Interviewer: The target is a putative WD-40 repeat protein from Streptomyces, possibly just one domain of it: MGRQERPLDPGAGPEQRFAFALRKLRSEAGGPTYRAMAQRTPYTVSTLSRAAAGEQLPSLEVTLAYVAACGGDREEWERHWRQTSEEIALRAVEDDDAEPPYQGLARFEPGDHERFFGRDRE

The starting design is a nanobody: QVQLVESGGGLVQAGGSLRLSCAASGRTSRIFAMGWFRQAPGKEREFVAAINWLDGSTYYADSVKGRFTISRDNAKNTVYLQMNSLKPEDTAVYYCAAANLYLYGEPTESNFDYWGQGTQVTVSS

A model of the two together, with the target as the first chain:
Amino acid sequence: MGRQERPLDPGAGPEQRFAFALRKLRSEAGGPTYRAMAQRTPYTVSTLSRAAAGEQLPSLEVTLAYVAACGGDREEWERHWRQTSEEIALRAVEDDDAEPPYQGLARFEPGDHERFFGRDRE
Amino acid sequence: QVQLVESGGGLVQAGGSLRLSCAASGRTSRIFAMGWFRQAPGKEREFVAAINWLDGSTYYADSVKGRFTISRDNAKNTVYLQMNSLKPEDTAVYYCAAANLYLYGEPTESNFDYWGQGTQVTVSS
């Protein structure tokens, strides 16, 4: 009974692409209705249907509940979510036309700097 | 859980064309990208082309740009590689591959989680 969803355009950006992937998972699970899915989650029909509407990236918790209700793999979907979240964050940085005065990065010496090496965004 | 089956390989004369297909089955919701690699005798396997499944964005190795085109049919879970202006150096086993993450740049083998058995393409001079 999951008809009435608006069509998605996965080429319209990461939000619609992620929602499209969630709908594909639901279809592969046999197309359970959002009502049937909600019975297996702490979330409402409305929350689950909005997660796949393509309007915004759902929270990780809502995503994982949707995924579990469709028999998807938690670790795979956490990676998908993180990848998508990072893409959205980068788009927000690129859309800022203000030229930020770059104040100095935290500087560090080579050695035991593991905590810094994966987080420096310029 | 994801199976990939290539088809369309064969023998073709230099300058000719060939179209490879790769059909995916099983848990295809795990597929976020598909692509092709190739391995010539005595050489390392190299990237050829890839397509992100959901939005259709593509990547090509420099050696095939302008000659090869990757495309997809989402309804059939199938990716195609149209190979034109073939050269003897295109002779290789072509492998279909699928990734369970979106590709943000030209991929390497480590980006792909599922592999086909390969199909031979031979280009005679």

How does it sit?

Designer: All three binding loops meet a mostly helical surface. In CDR1, Ser29 lies against target Lys24, Leu25 and Glu28, Arg30 forms a salt bridge with target Glu76, and Phe32 rests on target Ala21 and His80. CDR2 covers the area around target Arg17, while CDR3 follows the helix carrying target His80 and Gln83. Numbering is sequential along each chain, without an antibody scheme. Every structure and outcome here is computed, with nothing measured in a lab.

Interviewer: What comes of changing tryptophan 53 to glutamine and aspartate 55 to leucine, in CDR2?

Designer: Predicted affinity decreases sharply. Trp53 only grazes target Lys24, but Asp55 forms a salt bridge with target Arg17, which leucine cannot do. That loss may matter, though the mutations come together and the design has no reliable pose.

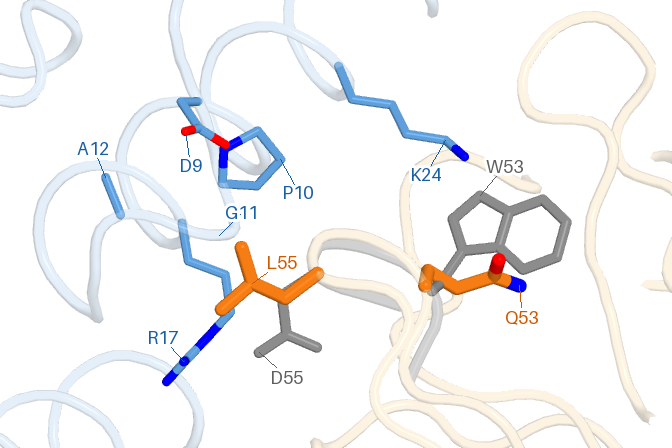
Tryptophan 53 to glutamine and aspartate 55 to leucine, overlaid on the earlier pose near target Arg17 and Lys24, with old side chains gray, new ones orange and target residues blue. In every panel, a dashed line is a polar contact in that particular model; some don't hold up in repeat predictions, and the text doesn't count them.

Interviewer: And asparagine 100 to lysine with tyrosine 102 to arginine, in CDR3?

Designer: That design scores far below the incumbent, still the starting sequence. Asn100 and Tyr102 make backbone hydrogen bonds to target His80 and Gln83, respectively, and Tyr102 leans on target Arg17. Added positive charge near target Arg17 and Arg79 might be unwelcome, but the new contacts are uncertain.

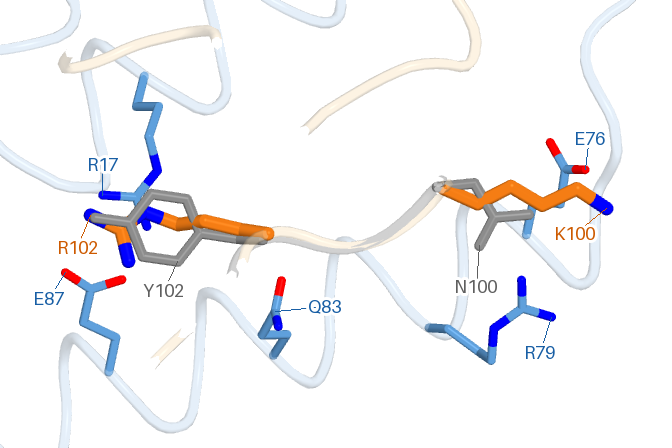
Asparagine 100 to lysine and tyrosine 102 to arginine, overlaid on the earlier pose near target Arg17, Arg79 and Gln83.

Interviewer: What about tyrosine 104 to tryptophan?

Designer: The modelled interaction gets much weaker. In CDR3, Tyr104 rests against target Gln83 and Glu87 and hydrogen-bonds to the latter. Tryptophan yields no dependable pose, perhaps because its larger ring fits poorly.

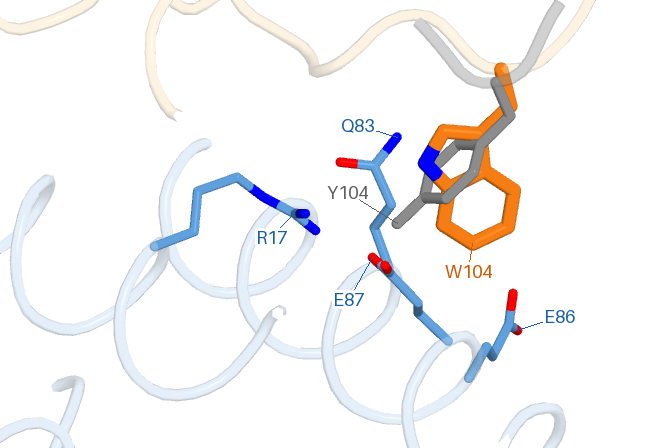
Tyrosine 104 to tryptophan, overlaid on the earlier pose near target Gln83 and Glu87.

Interviewer: Further along CDR3, asparagine 111 to serine?

Designer: Predicted affinity is lower. Asn111 has no consistent contact with the target and the serine design cannot be placed reliably, so the contacts do not explain this.

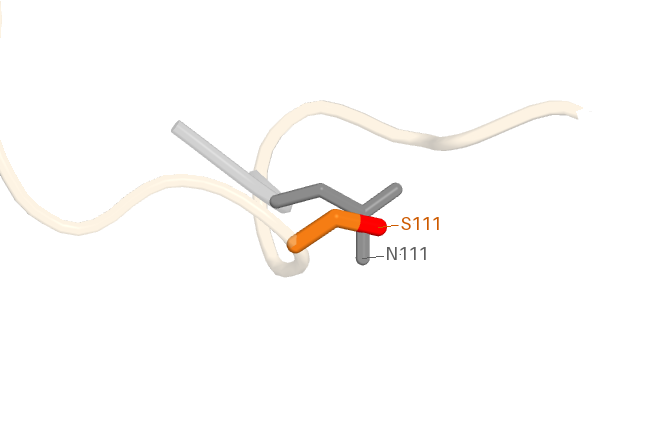
Asparagine 111 to serine, with no target residue close enough to draw.

Interviewer: How about glycine 26 to lysine with tyrosine 114 to histidine?

Designer: The pair is predicted to impair binding severely. Gly26 in CDR1 only brushes target Glu28, as Tyr114 in CDR3 does target Glu76. Such light contacts explain little, and the new pose is unresolved.

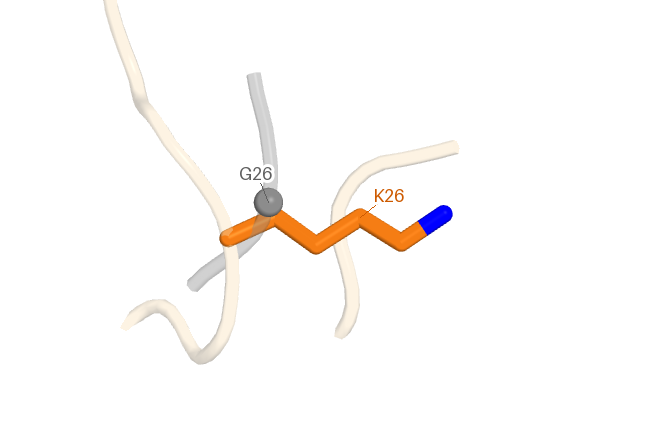
Glycine 26 to lysine, overlaid on the earlier pose, with no target residue close enough to draw.

Interviewer: What does tyrosine 104 to arginine do?

Designer: It scores far below the incumbent. Arginine could in principle pair with target Glu87, but no trustworthy pose emerges. A flexible, charged chain may be a poor substitute for the ring against target Gln83.

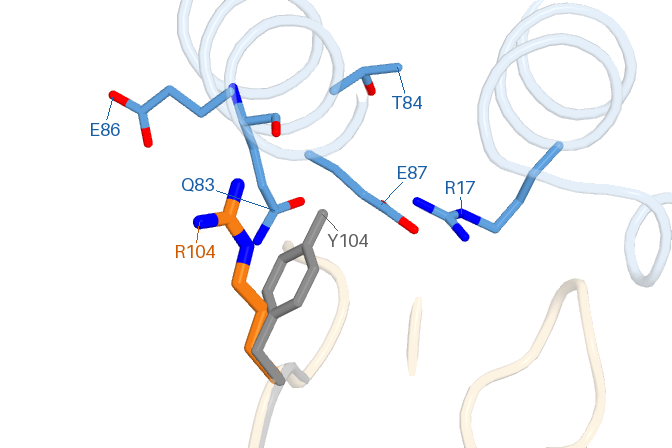
Tyrosine 104 to arginine, overlaid on the earlier pose near target Arg17, Gln83 and Glu87.

Interviewer: And arginine 27 to lysine, in CDR1?

Designer: Predicted affinity decreases steeply. Arg27 hydrogen-bonds to the backbone of target Gly71, in a loop. Lysine keeps the charge, so arginine's reach or hydrogen-bonding geometry may be what counts, although lysine's placement is uncertain.

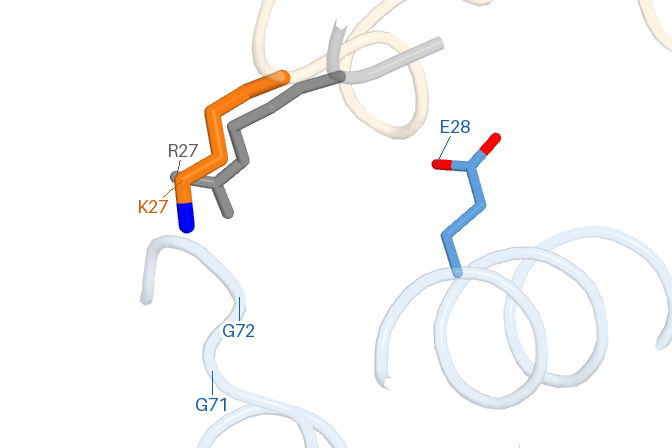
Arginine 27 to lysine, with target Glu28, Gly71 and Gly72.

Interviewer: Serine 29 to threonine?

Designer: The modelled interaction gets far weaker. Ser29 nestles against target Lys24, Leu25 and Glu28, hydrogen-bonding to Glu28 through both backbone and side chain. Threonine retains a hydroxyl but has no settled pose, suggesting little room for its extra methyl group.

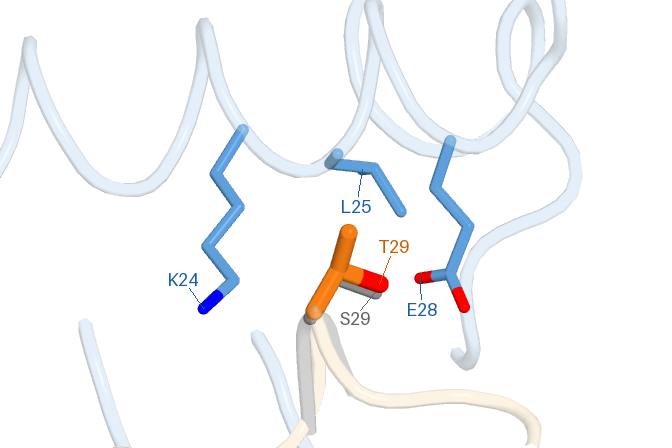
Serine 29 to threonine, overlaid on the earlier pose near target Lys24, Leu25 and Glu28.

Interviewer: What about tyrosine 102 to glutamate with tyrosine 104 to threonine?

Designer: This design scores below the incumbent. It gives up the rings lying against target Arg17, Gln83 and Glu87, and no clear pose results. Glutamate might seem a natural partner for Arg17, but any attraction apparently fails to offset the combined change.

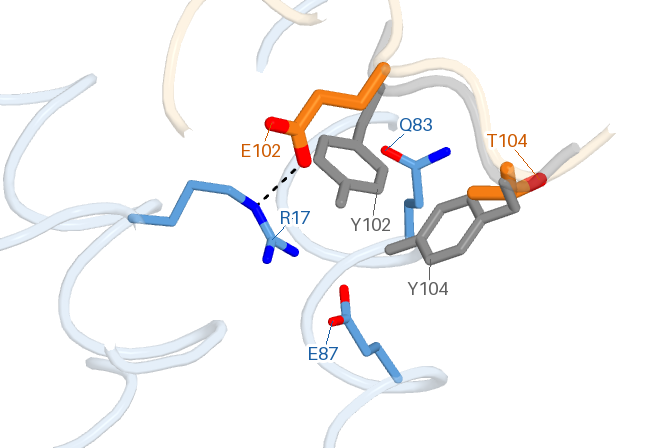
Tyrosine 102 to glutamate and tyrosine 104 to threonine, with target Arg17, Gln83 and Glu87.

Interviewer: And glycine 26 to serine?

Designer: Predicted affinity is much lower. Glycine's faint contact with target Glu28 does not account for that, and serine's contacts are unknown. CDR1 may need a backbone shape that glycine adopts most easily, which would also fit the Lys26 design.

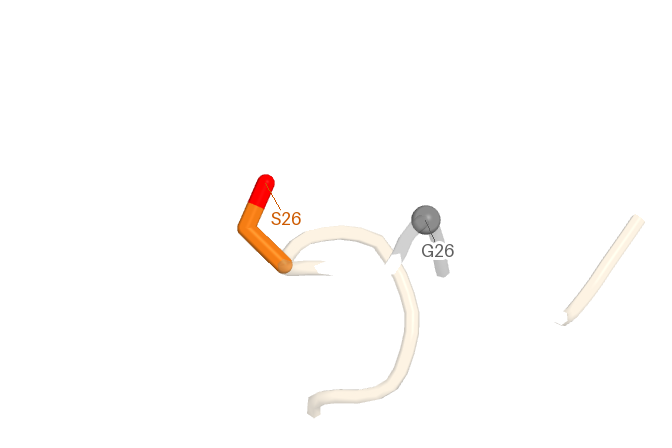
Glycine 26 to serine, overlaid on the earlier pose, with no target residue close enough to draw.

Interviewer: What about tyrosine 102 to arginine with tyrosine 104 to leucine?

Designer: The modelled interaction gets much stronger, and this becomes the incumbent. Arg102 keeps the backbone hydrogen bond to target Gln83 and still lies against target Arg17, despite their like charges. Leu104 rests on Gln83 but gives up target Glu87. Elsewhere, binder Phe32 gains contact with target Trp77, while binder Arg30 loses its packing against target Glu76.

Arginine's flat end may stand in for a ring, and leucine may offer a well-sized nonpolar surface. Neither mutation is isolated, so the credit belongs to the pair.

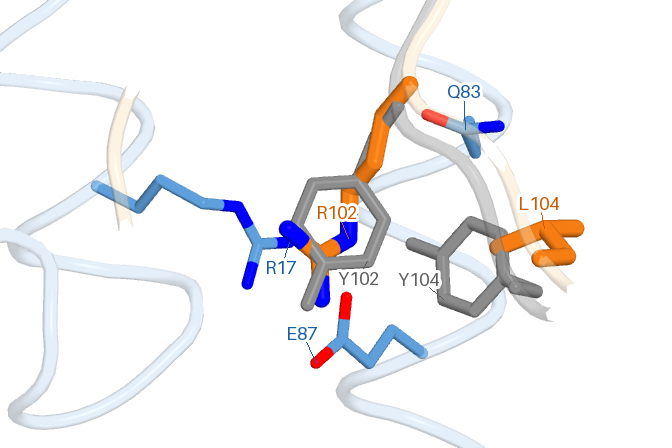
Tyrosine 102 to arginine and tyrosine 104 to leucine, with target Arg17, Gln83 and Glu87.

Interviewer: On that incumbent, glycine 26 to tyrosine with arginine 27 to threonine?

Designer: Together they are predicted to impair binding greatly, leaving no reliable pose. Gly26 skims target Glu28, and Arg27 now only brushes target Glu28, Gly71 and Gly72. With so little direct contact, a disturbed loop shape is again plausible.

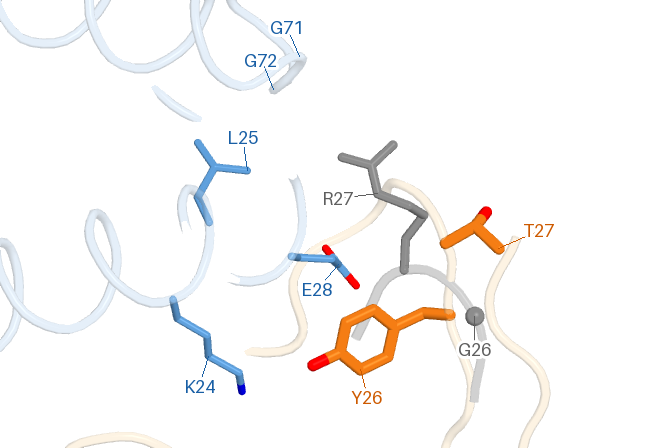
Glycine 26 to tyrosine and arginine 27 to threonine, overlaid on the earlier pose near target Glu28, Gly71 and Gly72.

Interviewer: In CDR2, leucine 54 to phenylalanine?

Designer: Predicted affinity increases, so Phe54 joins Arg102 and Leu104 in the incumbent. The ring keeps leucine's contacts with target Arg17, Phe20 and Ala21 and also reaches Lys24, probably covering this patch's nonpolar surface more fully. Binder Asp55 settles against Arg17, regaining the salt bridge seen at the start, and framework Asn77 gains a hydrogen bond to target Lys24.

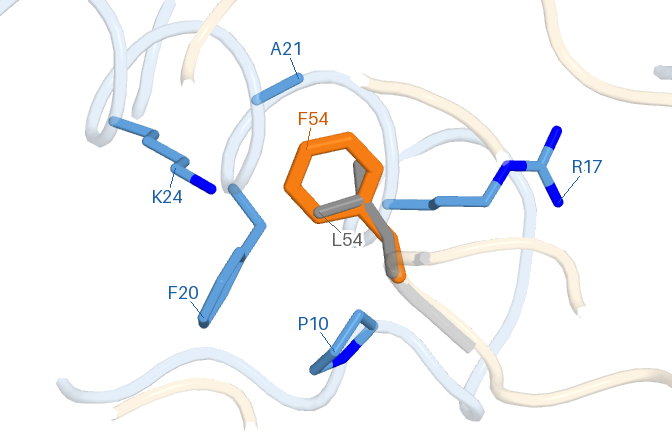
Leucine 54 to phenylalanine, with target Arg17, Phe20, Ala21 and Lys24.

Interviewer: How about leucine 101 to isoleucine with arginine 102 back to tyrosine?

Designer: That scores far below the incumbent. Leu101 lies across target Arg79, His80 and Gln83, while Arg102 contacts target Arg17 and Gln83. The new design cannot be placed with confidence, and this pair alone cannot tell us which mutation is responsible.

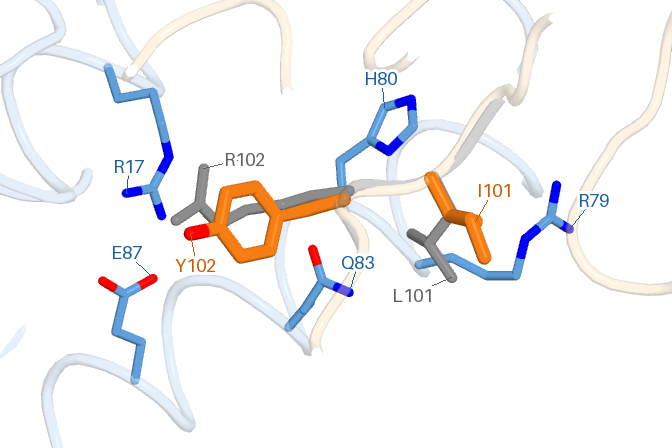
Leucine 101 to isoleucine and arginine 102 to tyrosine, overlaid on the earlier pose near target Arg17, Arg79, His80 and Gln83.

Interviewer: And leucine 101 to isoleucine by itself?

Designer: Predicted affinity is far lower. Ile101 keeps target Arg79 but loses His80 and Gln83, and binder Asn100 loses its backbone hydrogen bond to His80. Branching closer to the backbone probably spoils the fit against the helix, which could also account for the previous result.

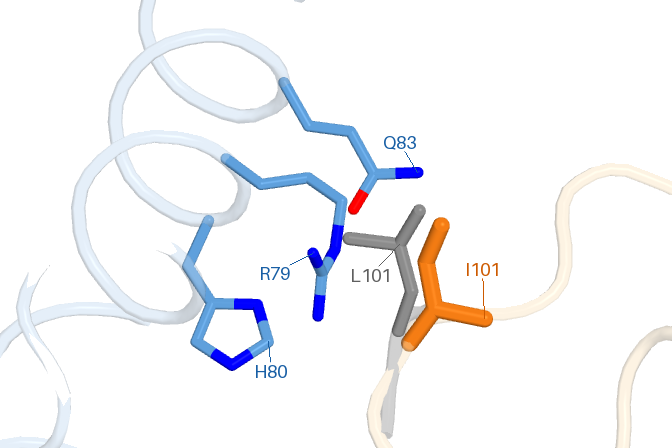
Leucine 101 to isoleucine, with target Arg79, His80 and Gln83.

Interviewer: Which design is best overall?

Designer: The one carrying leucine 54 to phenylalanine, tyrosine 102 to arginine and tyrosine 104 to leucine: QVQLVESGGGLVQAGGSLRLSCAASGRTSRIFAMGWFRQAPGKEREFVAAINWFDGSTYYADSVKGRFTISRDNAKNTVYLQMNSLKPEDTAVYYCAAANLRLLGEPTESNFDYWGQGTQVTVSS

Its predicted affinity is far higher than the starting design's, and its interface is modelled with confidence.

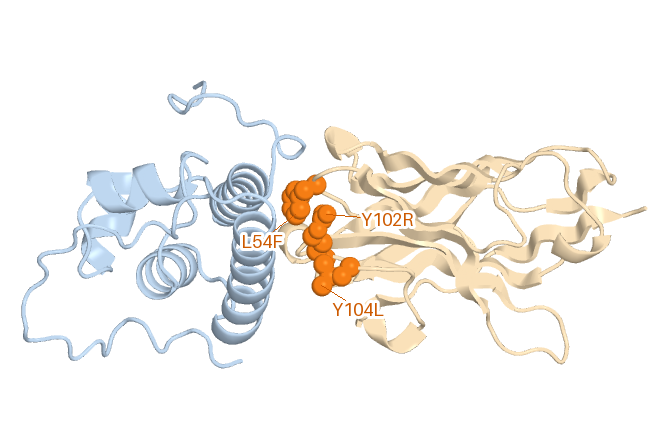
The whole final complex, with the target pale blue, the binder pale orange and side chains that differ from the start as orange spheres.

Interviewer: So what does this target want from a binder?

Designer: The predictions favor well-fitted nonpolar side chains: an aromatic ring at binder position 54 over target Phe20 and Ala21, Phe32 against target Trp77 and His80, and leucine at 101 across target Arg79, His80 and Gln83. They favor Arg102 and Leu104 together, against target Arg17 and Gln83.

Polar contacts surround these. Binder Arg27, now in a salt bridge, joins the Thr28 backbone and small Ser29 in holding target Glu28. Binder Arg30 pairs with target Glu76, binder Asp55 with target Arg17, and binder Asn100 hydrogen-bonds to target Glu76, Arg79 and His80.

The predictions argue against replacing Gly26, Arg27 or Asn111, branching near the backbone at 29 or 101, and tryptophan or arginine at 104. On this surface, they suggest that shape is a better guide than charge matching alone.